Scientist: The target is a DUF4031 domain-containing protein from Myxococcus, and the binder is a nanobody.
Target sequence: MTVYVDQLVPHPPPKDPATRRAGARHGHRWCHLLCDPDGEAELHAMAARIGLKREWFQAPPNASKPHYDLTPPVRADALAWGAVELERDGLRAYFARWNEHLAQRSAQR
Starting binder sequence: QVQLVESGGGLVQAGGSLRLSCAASGFSIKDGMAAWYRQAPGKEREWVAAIAPVGGETKYADSVKGRFTISRDNAKNTVYLQMNSLKPEDTAVYYCYVNSDDVYWGQGTQVTVSA

Co-folded model of the target and the binder:
Amino acid sequence: MTVYVDQLVPHPPPKDPATRRAGARHGHRWCHLLCDPDGEAELHAMAARIGLKREWFQAPPNASKPHYDLTPPVRADALAWGAVELERDGLRAYFARWNEHLAQRSAQR
Amino acid sequence: QVQLVESGGGLVQAGGSLRLSCAASGFSIKDGMAAWYRQAPGKEREWVAAIAPVGGETKYADSVKGRFTISRDNAKNTVYLQMNSLKPEDTAVYYCYVNSDDVYWGQGTQVTVSA
């Protein structure tokens, strides 16, 4: 199972206090540590390797998809540990897999 | 006061060895991911080696794999980098890095490998 990082962009303030404080030091740019549907175990394993706390995890219903927020230095850590960078086409494919997964969950009741 | 202090750098001939130490004070490294980065003159800082907080899993850049070993001693609050079979291209300032409840960087220690 693959863990991904997307691109650094200005975002609404992250939920977790430590990442919000770090945003001021890093120019308020964030990205996400992401997984495929049913990939949460691998996502948590990567997060632990790079020193993220489990309580910073965000998922439905409080977020649209499972993820952690990353600052620029922690994004670099994830890449060093083997996370895959999602660029334009990779990000499009990621959304397609999730949209299909979520549609199937809705059809199941 | 929070800081990371590197030591053990210096001048060594190609083929030689050095051991870098990084002592943390003001916080515990126990729950943090630790790493070494390096920066050669005129180049961008690059990741060299990392060690996870739990289980001690390690990861290395291809250019140093088999020659460098990262380790940690949580009781001494210290991270190490054993550098063997040194090459002139290993010449750089080496920076200690810890990501725990925040990101911390050391000030760096110079390693110079002569031909």
């Amino acid at each position: 199972m693959t863990v991904y990082v997307d691109q650094l962009v200005p975002h609404p303030p992250p939920k977790d206090p430590a990442t919000r404080r770090a945003g001021a030091r890093h120019g308020h740019r964030w990205c996400h540590l992401l997984c495929d549907p049913d990939g949460e175990a691998e996502l948590h394993a990567m997060a632990a390797r790079i020193g993220l706390k489990r309580e910073w995890f965000q998922a439905p219903p409080n977020a649209s998809k499972p993820h952690y927020d990353l600052t620029p230095p922690v994004r670099a850590d994830a890449l060093a540990w083997g996370a895959v960078e999602l660029e334009r086409d990779g990000l499009r494919a990621y959304f397609a897999r999730w949209n299909e997964h979520l549609a199937q969950r809705s059809a199941q009741r | 006061q929070v800081q990371l202090v590197e030591s053990g750098g210096g001048l060594v001939q190609a083929g030689g060895s050095l051991r870098l130490s990084c002592a943390a004070s003001g916080f515990s490294i126990k729950d943090g991911m630790a790493a070494w980065y390096r920066q050669a003159p005129g180049k961008e800082r690059e990741w060299v080696a990392a060690i996870a907080p739990v289980g001690g899993e390690t990861k290395y850049a291809d250019s140093v794999k088999g020659r460098f070993t990262i380790s940690r001693d949580n009781a001494k609050n210290t991270v190490y980098l054993q550098m063997n079979s040194l090459k002139p291209e290993d010449t750089a300032v080496y920076y200690c890095y810890v990501n725990s409840d925040d990101v911390y960087w050391g000030q760096g220690t110079q390693v110079t490998v002569s031909a």
Everything we say here about structure or binding is inferred by computation, not observed in an experiment. First, M33I, in CDR1, counting residues sequentially along the chain. Would M33I leave the binder binding the target any differently from the incumbent, which for now is the starting design?

Colleague: Yes, more weakly, by prediction. In the incumbent, M33 rests against the target's R49, I50 and D77. With I33 the modelled complex has no dependable arrangement, so no new contacts can be read. Isoleucine is also greasy, but shorter and branched, so it may fill that space less well. The starting design stays the incumbent.

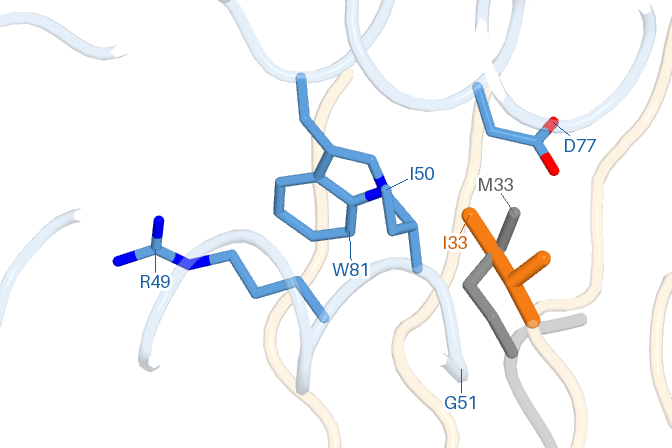
M33I close-up, with the old side chain in gray, the new one in orange and target residues R49, I50, G51, D77 and W81 in blue. These views use one predicted model apiece and draw its polar contacts as dashes; the text follows the consensus of the predictions, so the two can differ.

Scientist: Now A52Q, in CDR2. If the binder carried A52Q, would its binding to the target get stronger?

Colleague: No, it is predicted to weaken, and by a large margin. A52 is a small side chain lying against the target's R49 and W81. The model can't place the Q52 mutant reliably. Glutamine is much bulkier and polar, and my inference is that there is little spare room here. The incumbent is unchanged.

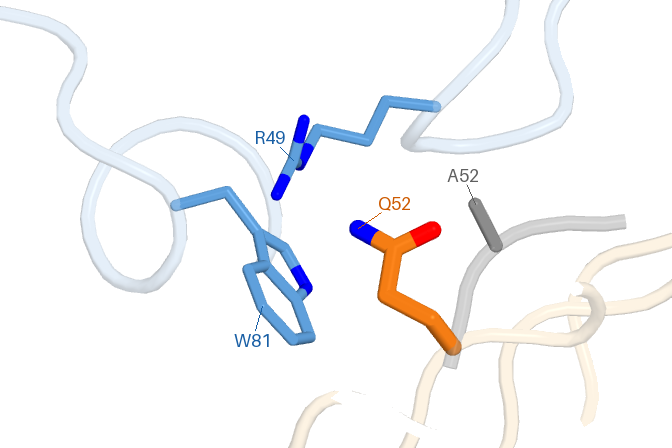
A52Q close-up, with target residues R49 and W81.

Scientist: Next, Y97W, in CDR3. Is this mutant a gain or a loss for binding, in your view?

Colleague: Seemingly a loss, and a large one in the predictions. Y97 both hydrogen-bonds to the target's D77 and lies against it. The model finds no trustworthy pose with W97. Tryptophan keeps the aromatic character but is larger and lacks tyrosine's hydroxyl, which may be what D77 misses. We keep the starting design.

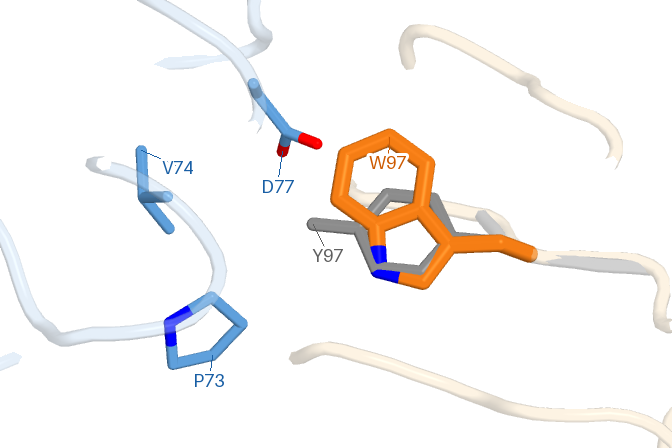
Y97W close-up, the mutant laid onto the earlier design's pose, with target residues P73, V74 and D77.

Scientist: Back to position 52, this time with a greasy side chain: A52I. How does that mutant fare against the incumbent?

Colleague: It fares far worse, as predicted. The same alanine contacts with the target's R49 and W81 are at stake, and again the modelled interface is too uncertain to read. Isoleucine is apolar where glutamine is polar, yet both are much larger than alanine, so size looks like the shared problem. The starting design still stands.

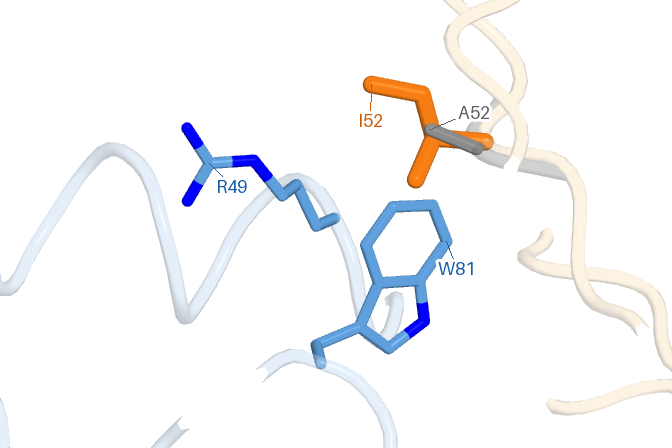
A52I close-up, the mutant laid onto the earlier design's pose, with target residues R49 and W81.

Scientist: One residue along in CDR2 is P53. Would P53K make the binder bind the target any differently?

Colleague: Yes, much more weakly, the model suggests. P53 sits against A48 and R49 on a target helix. With K53 the prediction loses its grip on how the two proteins meet. Lysine puts a positive charge near the positively charged R49, and that repulsion is a plausible reason. No change to the incumbent.

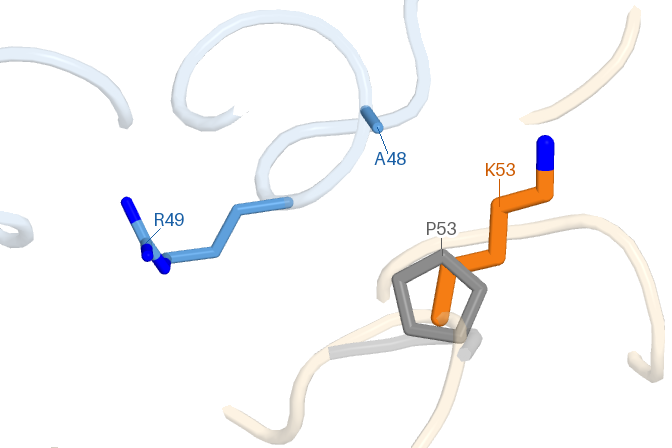
P53K close-up, with target residues A48 and R49.

Scientist: Then V54T, also in CDR2. If the binder carried V54T, would its binding get stronger?

Colleague: Yes, it is predicted to get stronger. Neither V54 nor T54 has a steady contact with the target, so the benefit isn't a direct one. Elsewhere, the binder's N99 picks up a hydrogen bond to the target's D77, while framework residue Y37 gives up its own bond to D77. The contacts don't show how position 54 would cause that swap, or whether it accounts for the improvement. V54T is carried forward, and the mutant becomes the incumbent.

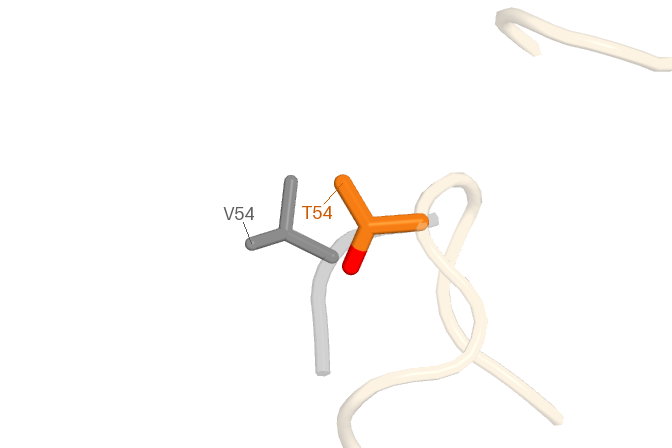
V54T close-up, with no target residue near enough to be drawn.

Scientist: On top of V54T, then, E57R in CDR2. A gain or a loss for binding?

Colleague: Seemingly a loss, and the predicted drop is large. E57 forms a salt bridge with the target's R49 and also touches W81. R57 leaves the model without a credible pose. The substitution reverses the charge, setting arginine opposite arginine, so repulsion is the likely trouble. The V54T design remains the incumbent.

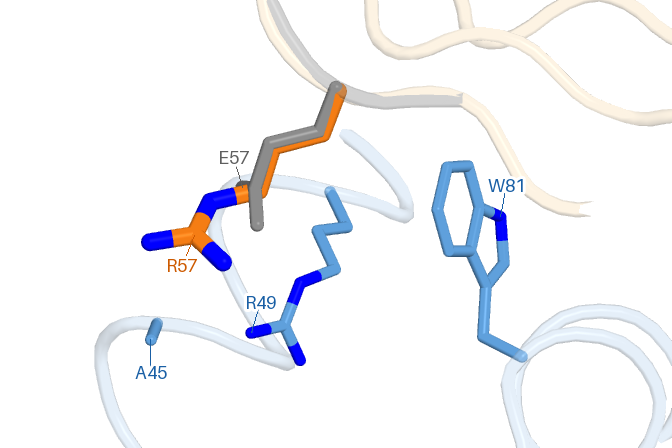
E57R close-up, the mutant laid onto the earlier design's pose, with target residues A45, R49 and W81.

Scientist: Let's return to CDR1 with an aromatic, M33Y. How does it fare?

Colleague: Far worse than the incumbent, by prediction. M33 now lies against the target's I50 and D77, and Y33 yields no arrangement we can rely on. Tyrosine is bulkier and more rigid than methionine. Taken with M33I, this hints that the site suits methionine's long, flexible chain. V54T alone is still carried.

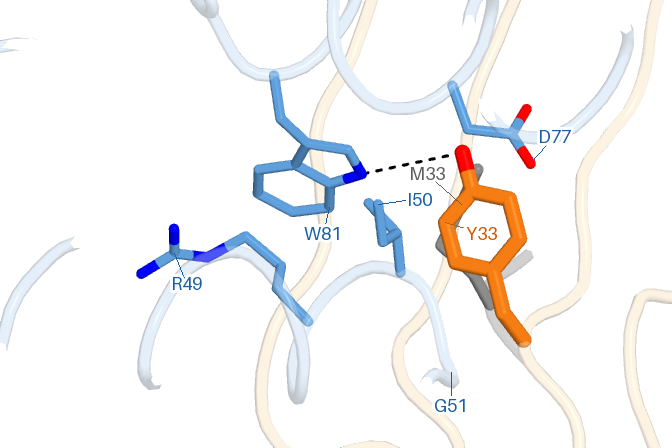
M33Y close-up, with target residues R49, I50, G51, D77 and W81.

Scientist: And Y97G in CDR3, which removes the side chain altogether? Would it bind any differently?

Colleague: Yes, much more weakly, according to the model. The hydrogen bond and the contact that Y97 makes with the target's D77 both depend on a side chain glycine doesn't have. The mutant's pose is too unsure to show what replaces them. Tryptophan failed in the predictions here too, and neither residue offers tyrosine's hydroxyl. The incumbent holds.

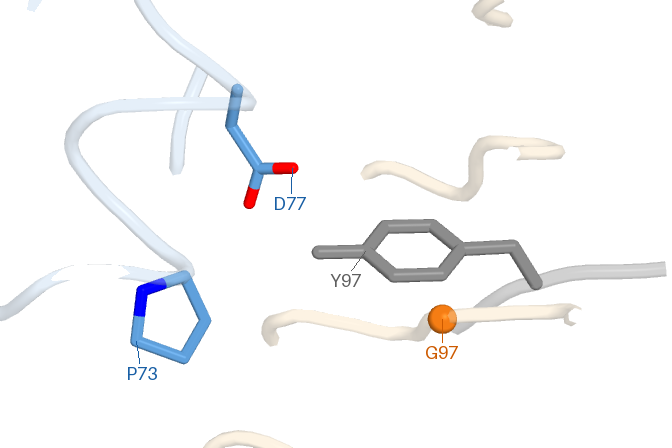
Y97G close-up, with target residues P73 and D77.

Scientist: Position 57 again, now with a neutral, greasy residue. If the binder carried E57L, would its binding get stronger?

Colleague: No, it is predicted to weaken greatly. Leucine can't form E57's salt bridge with the target's R49, though it could in principle still touch W81. No reliable pose emerges, so we can't see whether it does. The lost charge is an obvious suspect, but this mutant alone doesn't prove it. We stay with the V54T design.

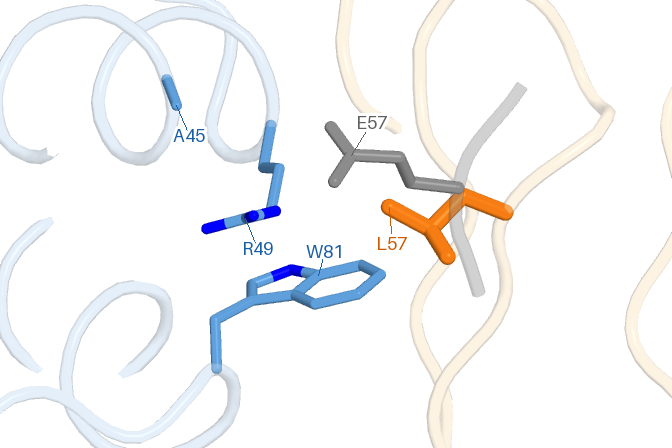
E57L close-up, with target residues A45, R49 and W81.

Scientist: What about E57P at the same spot? Gain or loss?

Colleague: Seemingly neither; the predictions call it a wash. P57 still touches the target's R49 and W81, but the salt bridge with R49 is gone. So losing that bridge need not be costly, and it can't by itself explain the leucine result. Keeping the contacts with R49 and W81 may matter more. With no clear advantage, E57P isn't adopted.

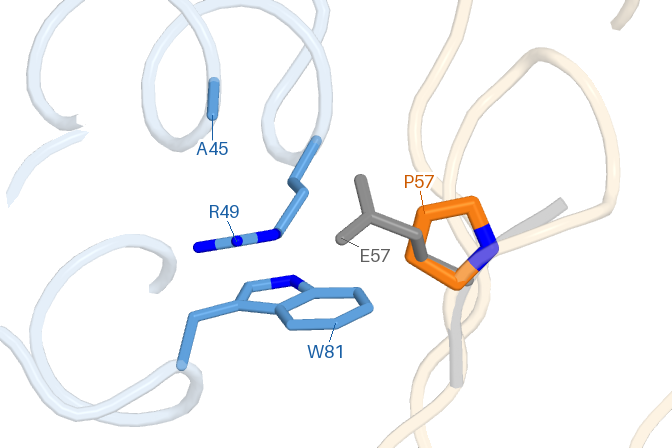
E57P close-up, with target residues A45, R49 and W81.

Scientist: On to CDR3 and N99M. How does this mutant fare against the incumbent?

Colleague: It fares worse in the predictions. N99 hydrogen-bonds to the target's D77. M99 gives that up and instead touches G51, W56 and V74, so it reaches more residues without a predicted benefit. Methionine has no group suited to satisfying D77's charge, which probably outweighs the added greasy contact. N99 stays.

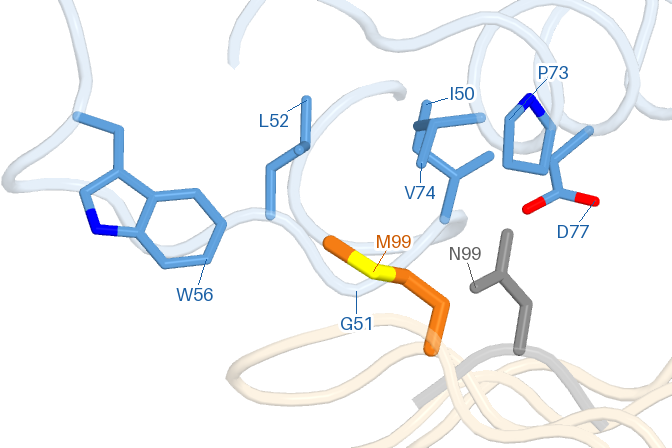
N99M close-up, with target residues I50, G51, L52, W56, P73, V74 and D77.

Scientist: S28T, in CDR1, is a small change. Would it leave the binder binding any differently?

Colleague: No, essentially no differently, as modelled. Neither S28 nor T28 holds a steady contact with the target. M33 does gain a contact with the target's W81, but the predicted binding doesn't move with it. Serine and threonine are both small and carry a hydroxyl, so a muted effect is unsurprising. The incumbent keeps S28.

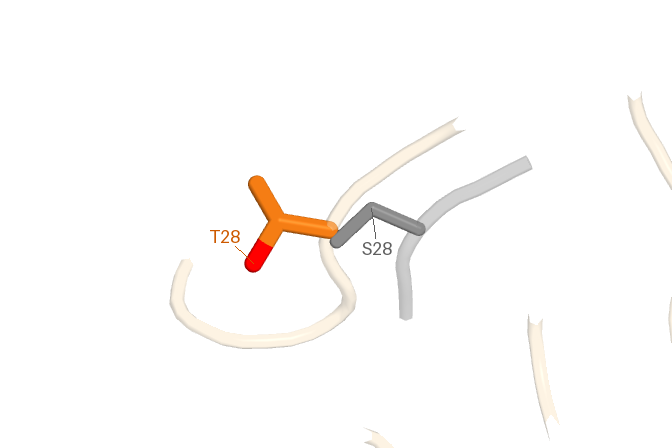
S28T close-up, with no target residue near enough to be drawn.

Scientist: Now K59M, near the end of CDR2. If the binder carried it, would binding get stronger?

Colleague: No, it would weaken considerably, the model predicts. K59 lies along the target's A80 and W81. Methionine is of similar length and could seemingly do likewise, yet no dependable pose appears. It lacks lysine's charge, but the incumbent's contacts show no polar bond at this position, so they don't really explain the size of the loss. K59 is retained.

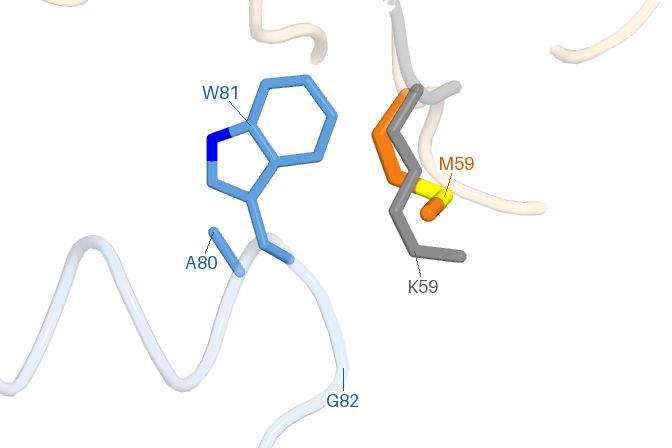
K59M close-up, with target residues A80, W81 and G82.

Scientist: A50I, also in CDR2, swaps a small greasy residue for a larger one. Gain or loss?

Colleague: Seemingly a gain, and a large one by prediction. A50 touches only the target's W81, whereas I50 reaches both A80 and W81. M33 also comes to rest against W81, and K59 forms a hydrogen bond to the backbone of A80. A larger apolar side chain facing these apolar neighbors is a sensible reason for the improvement. A50I joins V54T in the new incumbent.

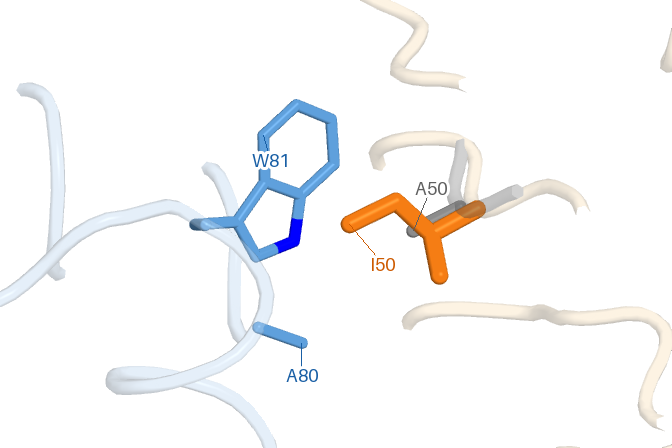
A50I close-up, with target residues A80 and W81.

Scientist: With V54T+A50I in place, how does A52S fare?

Colleague: About equally, in the model's estimate. A52 touches the target's W81 here, and S52 does the same. Serine is only slightly larger than alanine, which fits the idea that bulk, rather than a little polarity, is what this position refuses. The incumbent keeps A52.

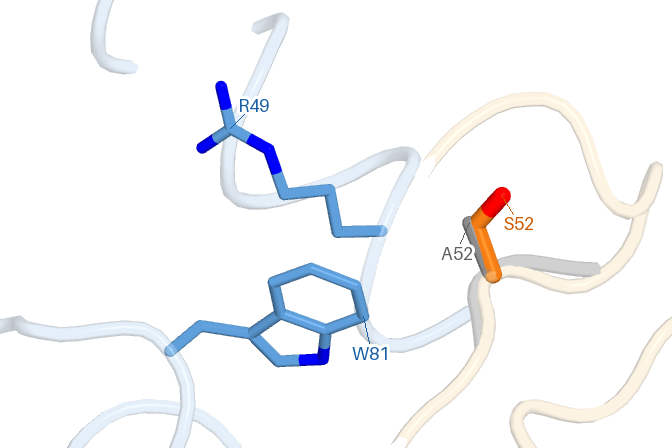
A52S close-up, with target residues R49 and W81.

Scientist: And V103R, in CDR3? Would that make the binder bind any differently?

Colleague: Yes, far more weakly, by prediction. Both V103 and R103 touch the target's P73, so that contact survives. What disappears is M33's contact with W81. Arginine puts a charge where a compact, greasy residue had met proline, a poorer match and a possible reason for the loss. V103 stays.

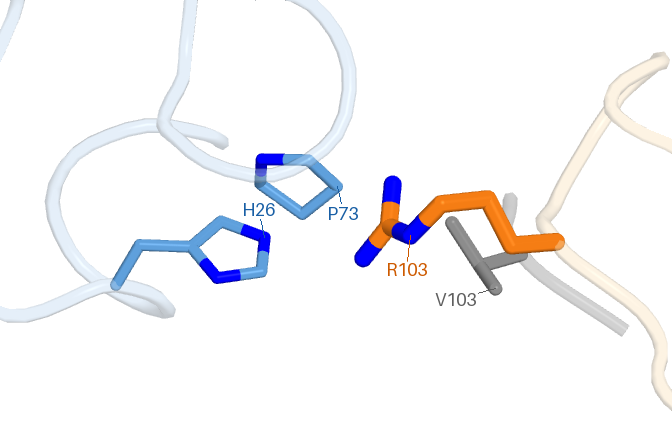
V103R close-up, with target residues H26 and P73.

Scientist: So which design comes out best overall?

Colleague: The starting design with V54T+A50I, which is predicted to bind far better than the start.
Final binder sequence: QVQLVESGGGLVQAGGSLRLSCAASGFSIKDGMAAWYRQAPGKEREWVAIIAPTGGETKYADSVKGRFTISRDNAKNTVYLQMNSLKPEDTAVYYCYVNSDDVYWGQGTQVTVSA

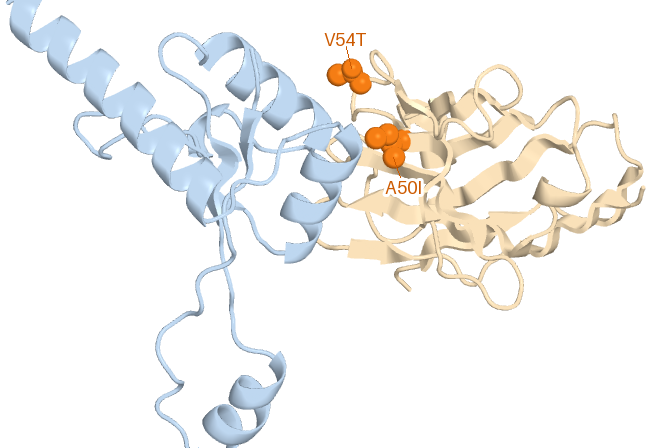
The whole final complex, with the target in pale blue, the binder in pale orange and the side chains that differ from the start as orange spheres.

Scientist: What does this target want from a binder, then?

Colleague: The predictions favor a greasy patch with polar anchors beside it. At the patch, I50 lies against the target's A80 and W81, M33 meets I50, D77 and W81, and V103 covers P73. Position 50 gains from apolar bulk, while 33 does best with methionine among the residues tried. At 103, avoid arginine.

Position 52 needs something small: alanine or serine serves, glutamine or isoleucine doesn't. For the anchors, keep Y97 and N99, which both hydrogen-bond to D77. Keep K59 too, though why methionine fails there is unclear.

Near R49, avoid adding positive charge, as P53K and E57R did. At 57, glutamate and proline come out level, so the salt bridge looks optional, but leucine is disfavored for reasons the contacts leave open. V54T helps without touching the target, and how it does so is unresolved. W47 rests against A80 but was never varied, so its importance remains untested.